A helical minibinder against a TraR/DksA family regulator

A tyrosine, offering both an aromatic face and a hydroxyl, marks the helical surface studied here on a TraR/DksA family transcriptional regulator from Vibrio ishigakensis. A 64-residue minibinder was placed against it.

Target: MTMRAHPDAELMSTEVETISNSLLSLKEEIDAQNSVHLANAMKKYDCSLTDFADAASQSEQSYKSLILLNNNKEKLRLVERAIAKLKKGTYGVSELTGMPIPFERLKLVPWATTCIND

Starting binder: MSREEAEREFLKEALRHLDEMIDEFNEMEASSDPEEEDTNRAEEAAAFDDFLAEQARRLKRIRQ

Predicted structure:
């Protein structure tokens, strides 16, 4: 599988490698987080205790876990889209203007789809 | 397949199903009247609770 920037992007091959590794590592991290969050959300239903304090704590934990899953949903979509662009050779240009996105921006926000002032 | 692998595959499929449920409910709310909002939220909460309860029972069997 070859990761490539758009021909119009101003990215060196070493910069593309850095971005690709960051995106793949972030995807793995989000996938692992989501598995933990889902398992935590299910703990409310694996209760052997009927104490109301335990039930309130488990409900709060489940609620926080579902919020975390929902928050990760959009981020994961953005990361996967960026990886797909690298696989297609369309990564590194603004979706609004077609202009190159600076490496310094992509280094910090590798899933960016536009320049800062677009 | 090891139990660890079975758990990982189970959670991956459960996450996929949950994602579809969220998308379906977002589409329904986008087309709903504001007066139906409280009813829709109650139905969504019940559906998530039922889903999570069933997944918890299945995960417990995998871990045994």
């Amino acid at each position: 599988m070859t990761m490539r920037a758009h021909p119009d992007a101003e990215l060196m091959s070493t910069e593309v490698e850095t971005i690709s590794n960051s995106l793949l590592s972030l995807k793995e991290e989000i996938d692992a987080q989501n598995s933990v969050h889902l398992a935590n959300a299910m703990k409310k239903y694996d209760c052997s205790l009927t104490d109301f304090a335990d039930a309130a704590s488990q409900s709060e934990q489940s609620y926080k876990s579902l919020i975390l899953l929902n928050n990760n949903k959009e981020k994961l979509r953005l990361v996967e889209r960026a990886i797909a662009k690298l696989k297609k050779g369309t990564y590194g240009v603004s979706e609004l203007t077609g202009m190159p996105i600076p490496f310094e921006r992509l280094k910090l926000v590798p899933w960016a789809t536009t320049c800062i002032n677009d | 397949m090891s139990r660890e692998e079975a758990e990982r595959e189970f959670l991956k499929e459960a996450l996929r199903h949950l994602d579809e449920m969220i998308d379906e409910f977002n589409e329904m709310e986008a087309s709903s009247d504001p007066e139906e909002e409280d009813t829709n939220r109650a139905e969504e909460a019940a559906a998530f609770d039922d889903f999570l309860a069933e997944q918890a029972r299945r995960l417990k069997r995998i871990r045994q």

All structures and outcomes were computed, and none was measured in an assay. Each variant was compared with the reference, the best design up to that point. Mutations always refer to the binder.

Initially, the binder's first helix laid L11 and L15 against target S35 and L38, while I22, D19 and D23 gathered around target K73. Its second helix covered target M42, Y45 and L66.

1. A53→G + Q55→S left predicted affinity essentially unchanged. On the second helix, A53 had rested against target Y45 and Q55 against target M42, and the smaller replacements only grazed them. Neither contact appeared essential, but the starting design remained the reference.

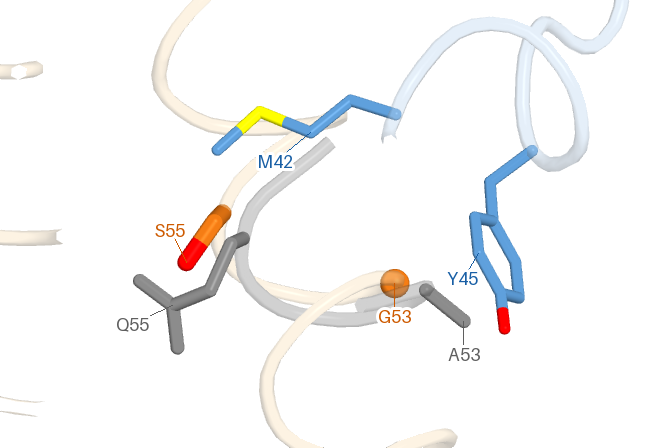
A53→G + Q55→S beside target M42 and Y45, with old side chains gray, new ones orange and target residues blue. Here and below, any dashes link polar atoms that lie close in one sampled model; the discussion ignores those that don't recur across predictions.

2. With D23→I + A53→T, predicted affinity decreased. The variant could not be placed reliably on the target. D23 had formed salt bridges with target K73 and R77, which isoleucine cannot do. Threonine also put a branched side chain where alanine had met target Y45, so either mutation could have contributed.

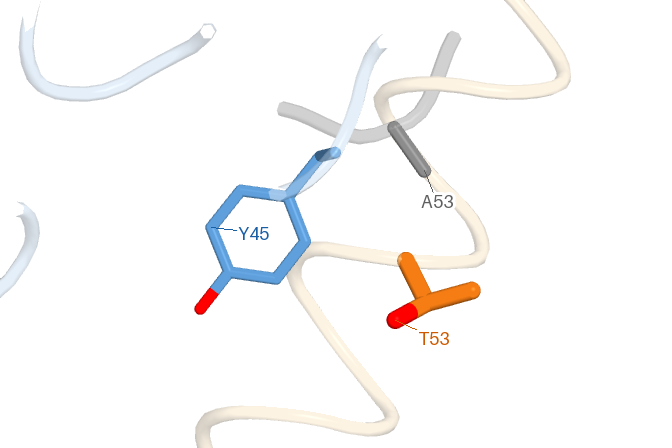
A53→T beside target Y45.

3. F10→R + D23→S brought a predicted loss. F10, on the first helix, had brushed target M42, and arginine put a charge by that nonpolar side chain. Serine removed the carboxylate facing target K73 and R77. Both were plausible costs, though no dependable pose emerged to confirm them.

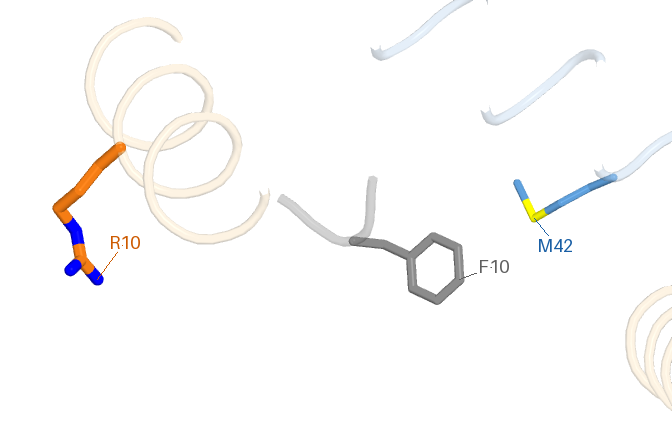
F10→R near target M42, with the variant overlaid on the earlier design's pose.

4. The predicted effect of I22→E + D49→F was negative. I22 had packed against target K73, and D49, on the second helix, had hydrogen-bonded to target Y45. The binding mode became uncertain. Glutamate may have been a poor substitute for nonpolar packing, and phenylalanine's side chain could not keep the hydrogen bond.

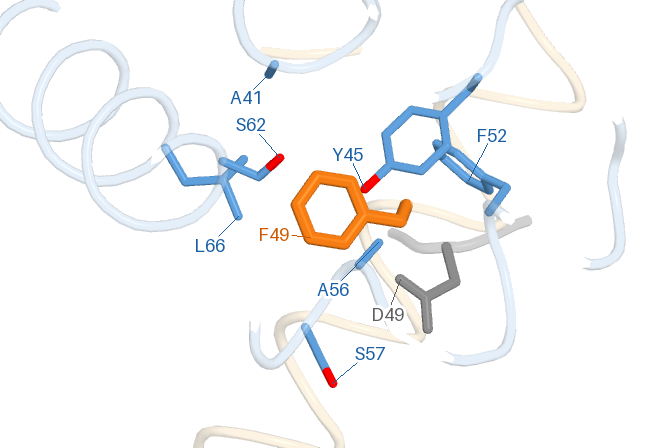
D49→F among target residues including Y45, S62 and L66.

5. Predicted affinity fell with D23→Q + L59→V, and the complex was poorly defined. Glutamine can hydrogen-bond but lacks the charge that had paired D23 with target K73 and R77. Because L59 had only skimmed target M42, the missing charge seemed the likelier cause.

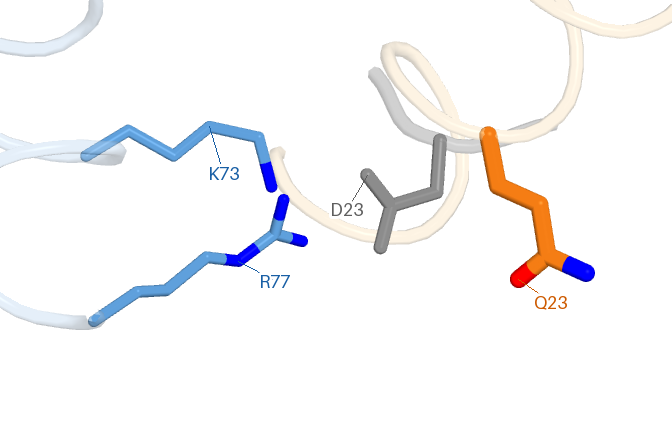
D23→Q near target K73 and R77, with the variant overlaid on the earlier design's pose.

6. F10→S + L18→S + I22→Q + D49→Y produced a predicted loss. The first helix gave up nonpolar side chains that had touched target M42, L38 and L69 lightly and K73 more firmly. A bulky ring also replaced the aspartate bonded to target Y45. With no reliable pose, the contributions could not be separated.

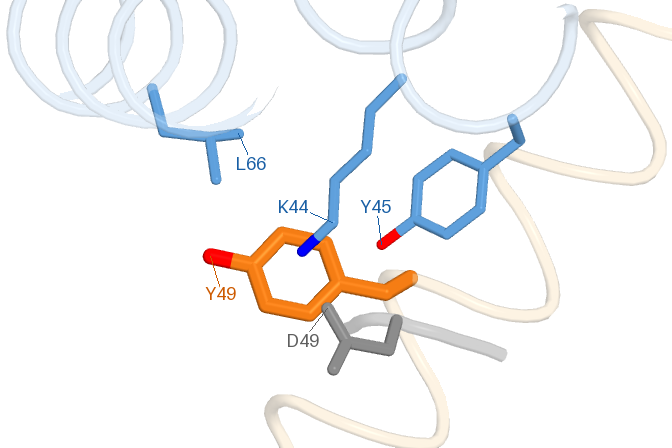
D49→Y near target K44, Y45 and L66, with the variant overlaid on the earlier design's pose.

7. For L11→A + A53→G, predicted affinity decreased and the placement was uncertain. L11 had packed on target S35 and L38, which alanine would struggle to reach. Since A53→G had been tolerated in variant 1, albeit with another partner, suspicion fell mainly on position 11.

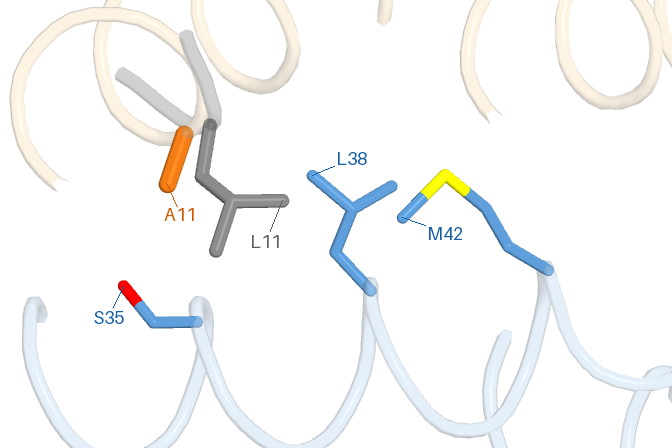
L11→A near target S35, L38 and M42.

8. L11→N + D33→G gave a large predicted gain. Asparagine exchanged leucine's packing for a hydrogen bond to target S35, suggesting that a polar side chain could also serve here. Binder F10, D19 and I22 gained packing on target M42, K73 and N70, respectively. Loop position 33 had no stable target contact before or after, although an indirect effect of glycine was possible. This variant became the reference.

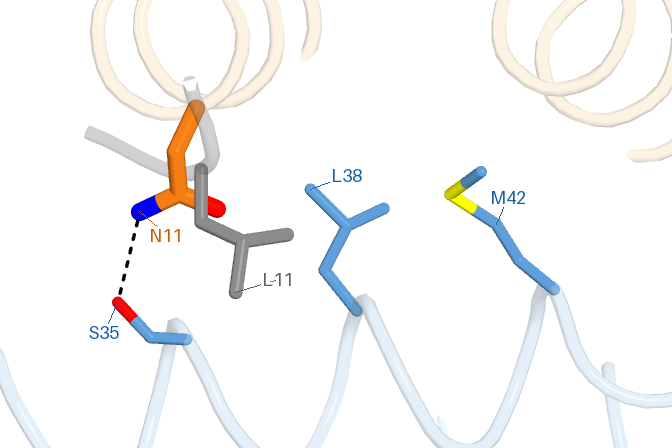
L11→N near target S35, L38 and M42.

9. D23→E + F48→W lowered predicted affinity sharply, leaving no trustworthy pose. D23 had paired with target K73, and F48, on the second helix, had lain against target S62 and L66. Both mutations preserved chemical character while adding size, so reach or crowding may have been the problem.

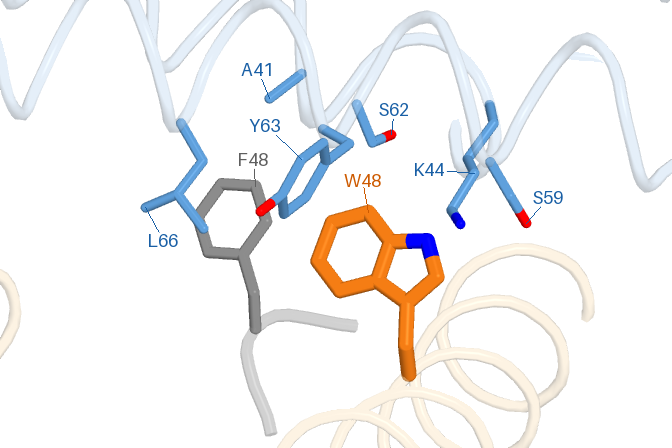
F48→W near target S62, Y63 and L66, with the variant overlaid on the earlier design's pose.

10. The predicted effect of D23→E + F51→Y was strongly negative. The longer acid paired with target R77 instead of K73, and binder I22 lost its packing on K73. Y51 did not keep phenylalanine's faint contact with target L38. Binder N11 and L15 gained packing on target L38 and L69, respectively, but this apparently did not compensate.

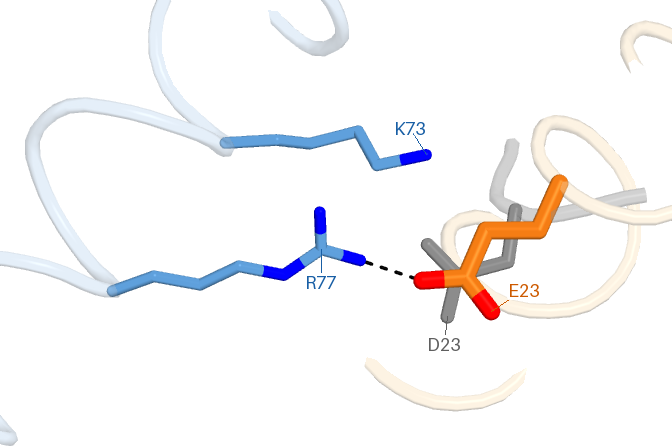
D23→E beside target K73 and R77.

11. A large predicted loss followed L15→A + D19→N. L15 had covered target N34 and L38, while D19 had both packed against target K73 and formed a salt bridge with it. The variant had no reliable placement, plausibly because the first helix lost nonpolar surface and a charge together.

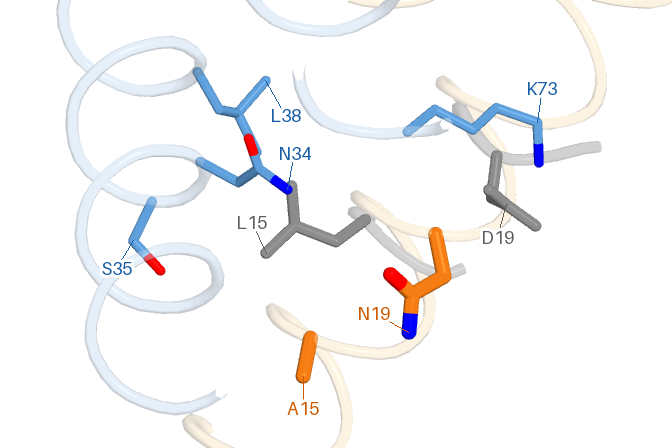
L15→A + D19→N near target N34, S35, L38 and K73, with the variant overlaid on the earlier design's pose.

12. With L18→Y + Q55→R, predicted affinity dropped steeply and the pose was unresolved. L18 had packed on target L69, where a rigid ring with a hydroxyl may have fitted badly. Q55 had only grazed target M42, but the added bulk and charge of arginine could also have mattered.

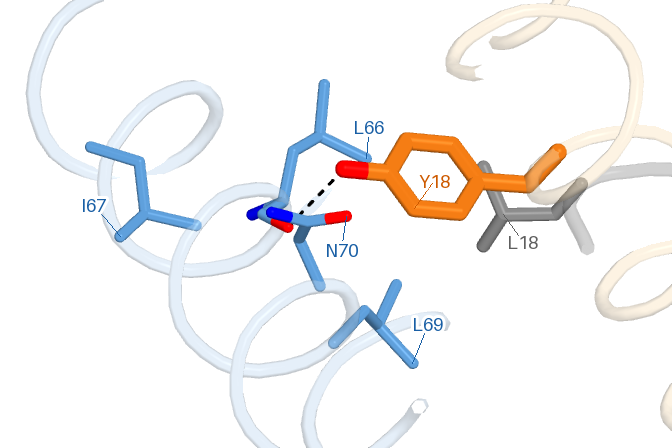
L18→Y near target L66, I67, L69 and N70.

13. Predicted affinity increased with N11→M + D49→E. Flexible methionine traded the hydrogen bond to target S35 for packing on S35 and L38, and binder L15 regained contact with S35. In the reference, D49 had made a salt bridge to target K44 and hydrogen bonds to Y45, including a backbone one. Glutamate kept these and also bonded to target S62. Either mutation could have helped, and both were carried forward.

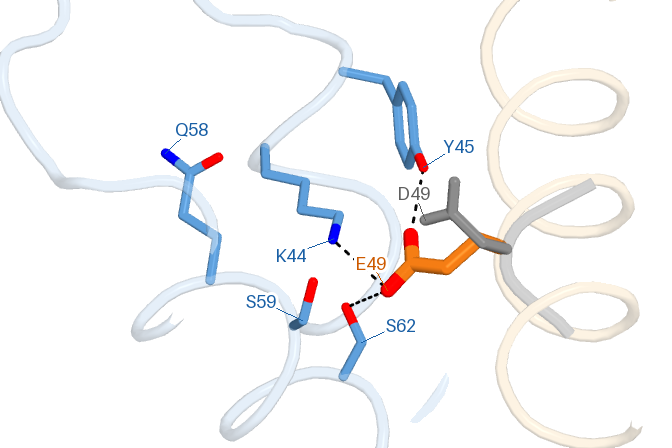
D49→E near target K44, Y45 and S62.

14. I22→V + D23→R caused a large predicted loss. I22 had spanned target L66, L69, N70 and K73, whereas the shorter valine retained only K73. Arginine gave up the salt bridges to target K73 and R77 and was probably repelled by them. Binder E49 also lost its backbone hydrogen bond to target Y45.

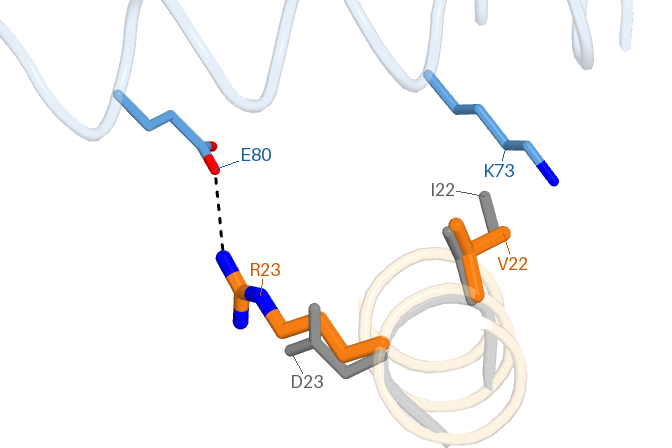
I22→V + D23→R near target K73 and E80, with the old binder overlaid on the new pose.

15. For E44→L + E49→L, the predicted effect was strongly negative. Binder L44 packed on target L66, which glutamate had hardly reached, and L49 packed on target Y45. However, the polar bonds from position 49 to target K44, Y45 and S62 vanished, and binder I22 withdrew from target L69 and N70. The new contacts, including binder M11 on target M42, apparently could not offset this.

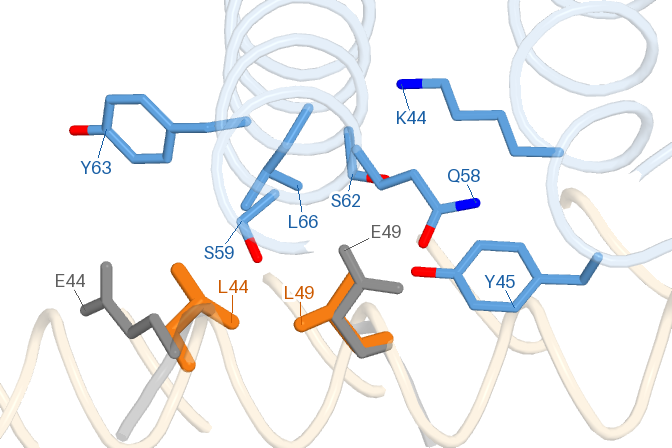
E44→L + E49→L near target K44, Y45, S62 and L66.

16. H17→E + E44→G + A45→V + Q55→N yielded a predicted gain. Binder V45 packed on target S59 and Y63, where alanine had only brushed Y63. Position 17 stayed away from the target, position 44 still grazed target L66, and N55 loosened the contact with target M42. Elsewhere, binder M11 and F48 gained packing on target M42 and S65, respectively, and binder N26 hydrogen-bonded to target N70. E49 lost its bonds to target K44 and Y45 but kept S62. Valine offered the most direct explanation, though it was never tested alone. All four mutations were retained.

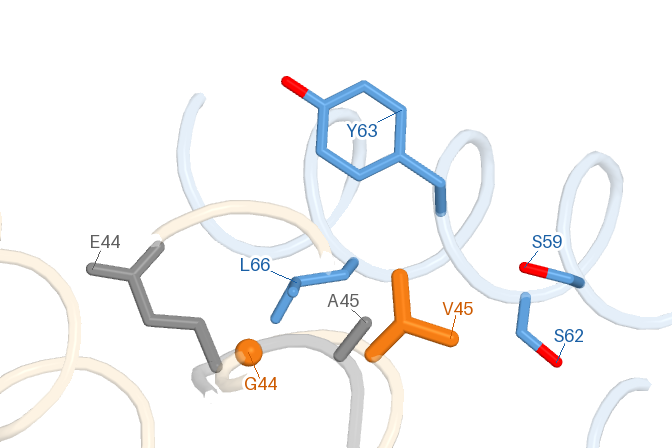
E44→G + A45→V near target S59, S62, Y63 and L66.

Variant 16 was the best overall, with a confidently modelled interface and a large predicted gain over the start. It carried L11→M + H17→E + D33→G + E44→G + A45→V + D49→E + Q55→N.

Final binder: MSREEAEREFMKEALRELDEMIDEFNEMEASSGPEEEDTNRAEGVAAFEDFLAENARRLKRIRQ

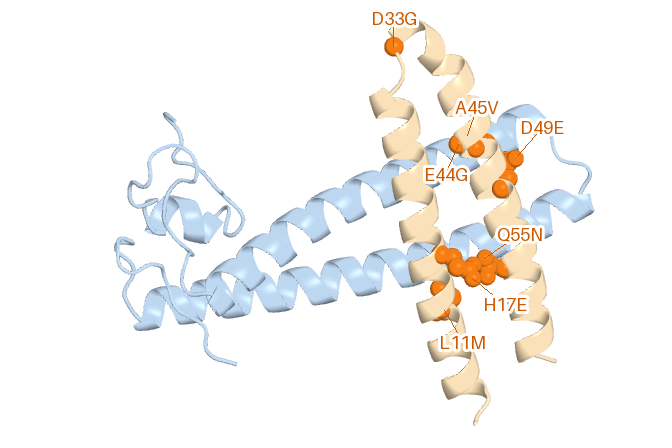
The final complex, with the target pale blue, the binder pale orange and side chains that differ from the start as orange spheres.

The predictions favored nonpolar coverage of the target's helices, bordered by well-placed acids, although mutations always came in groups and individual roles remain inferences. On the binder's first helix, F10, M11 and L15 covered the target patch around S35, L38 and M42, with asparagine a workable alternative at 11. L18 and I22 met target L69, and D19 and D23 paired with target K73. On the second helix, V45 met target S59 and Y63, F48 lay on target S62 through L69, and L52 rested on target M42 and Y45. Position 49 favored an acid, finally a glutamate bonded to target S62.

The predictions disfavored every variant that replaced D23, even with glutamate, or that replaced I22. Also best avoided, on this evidence, were alanine at 11 or 15, a neutral amide at 19, larger rings at 18 or 48, and aromatic or aliphatic side chains at 49.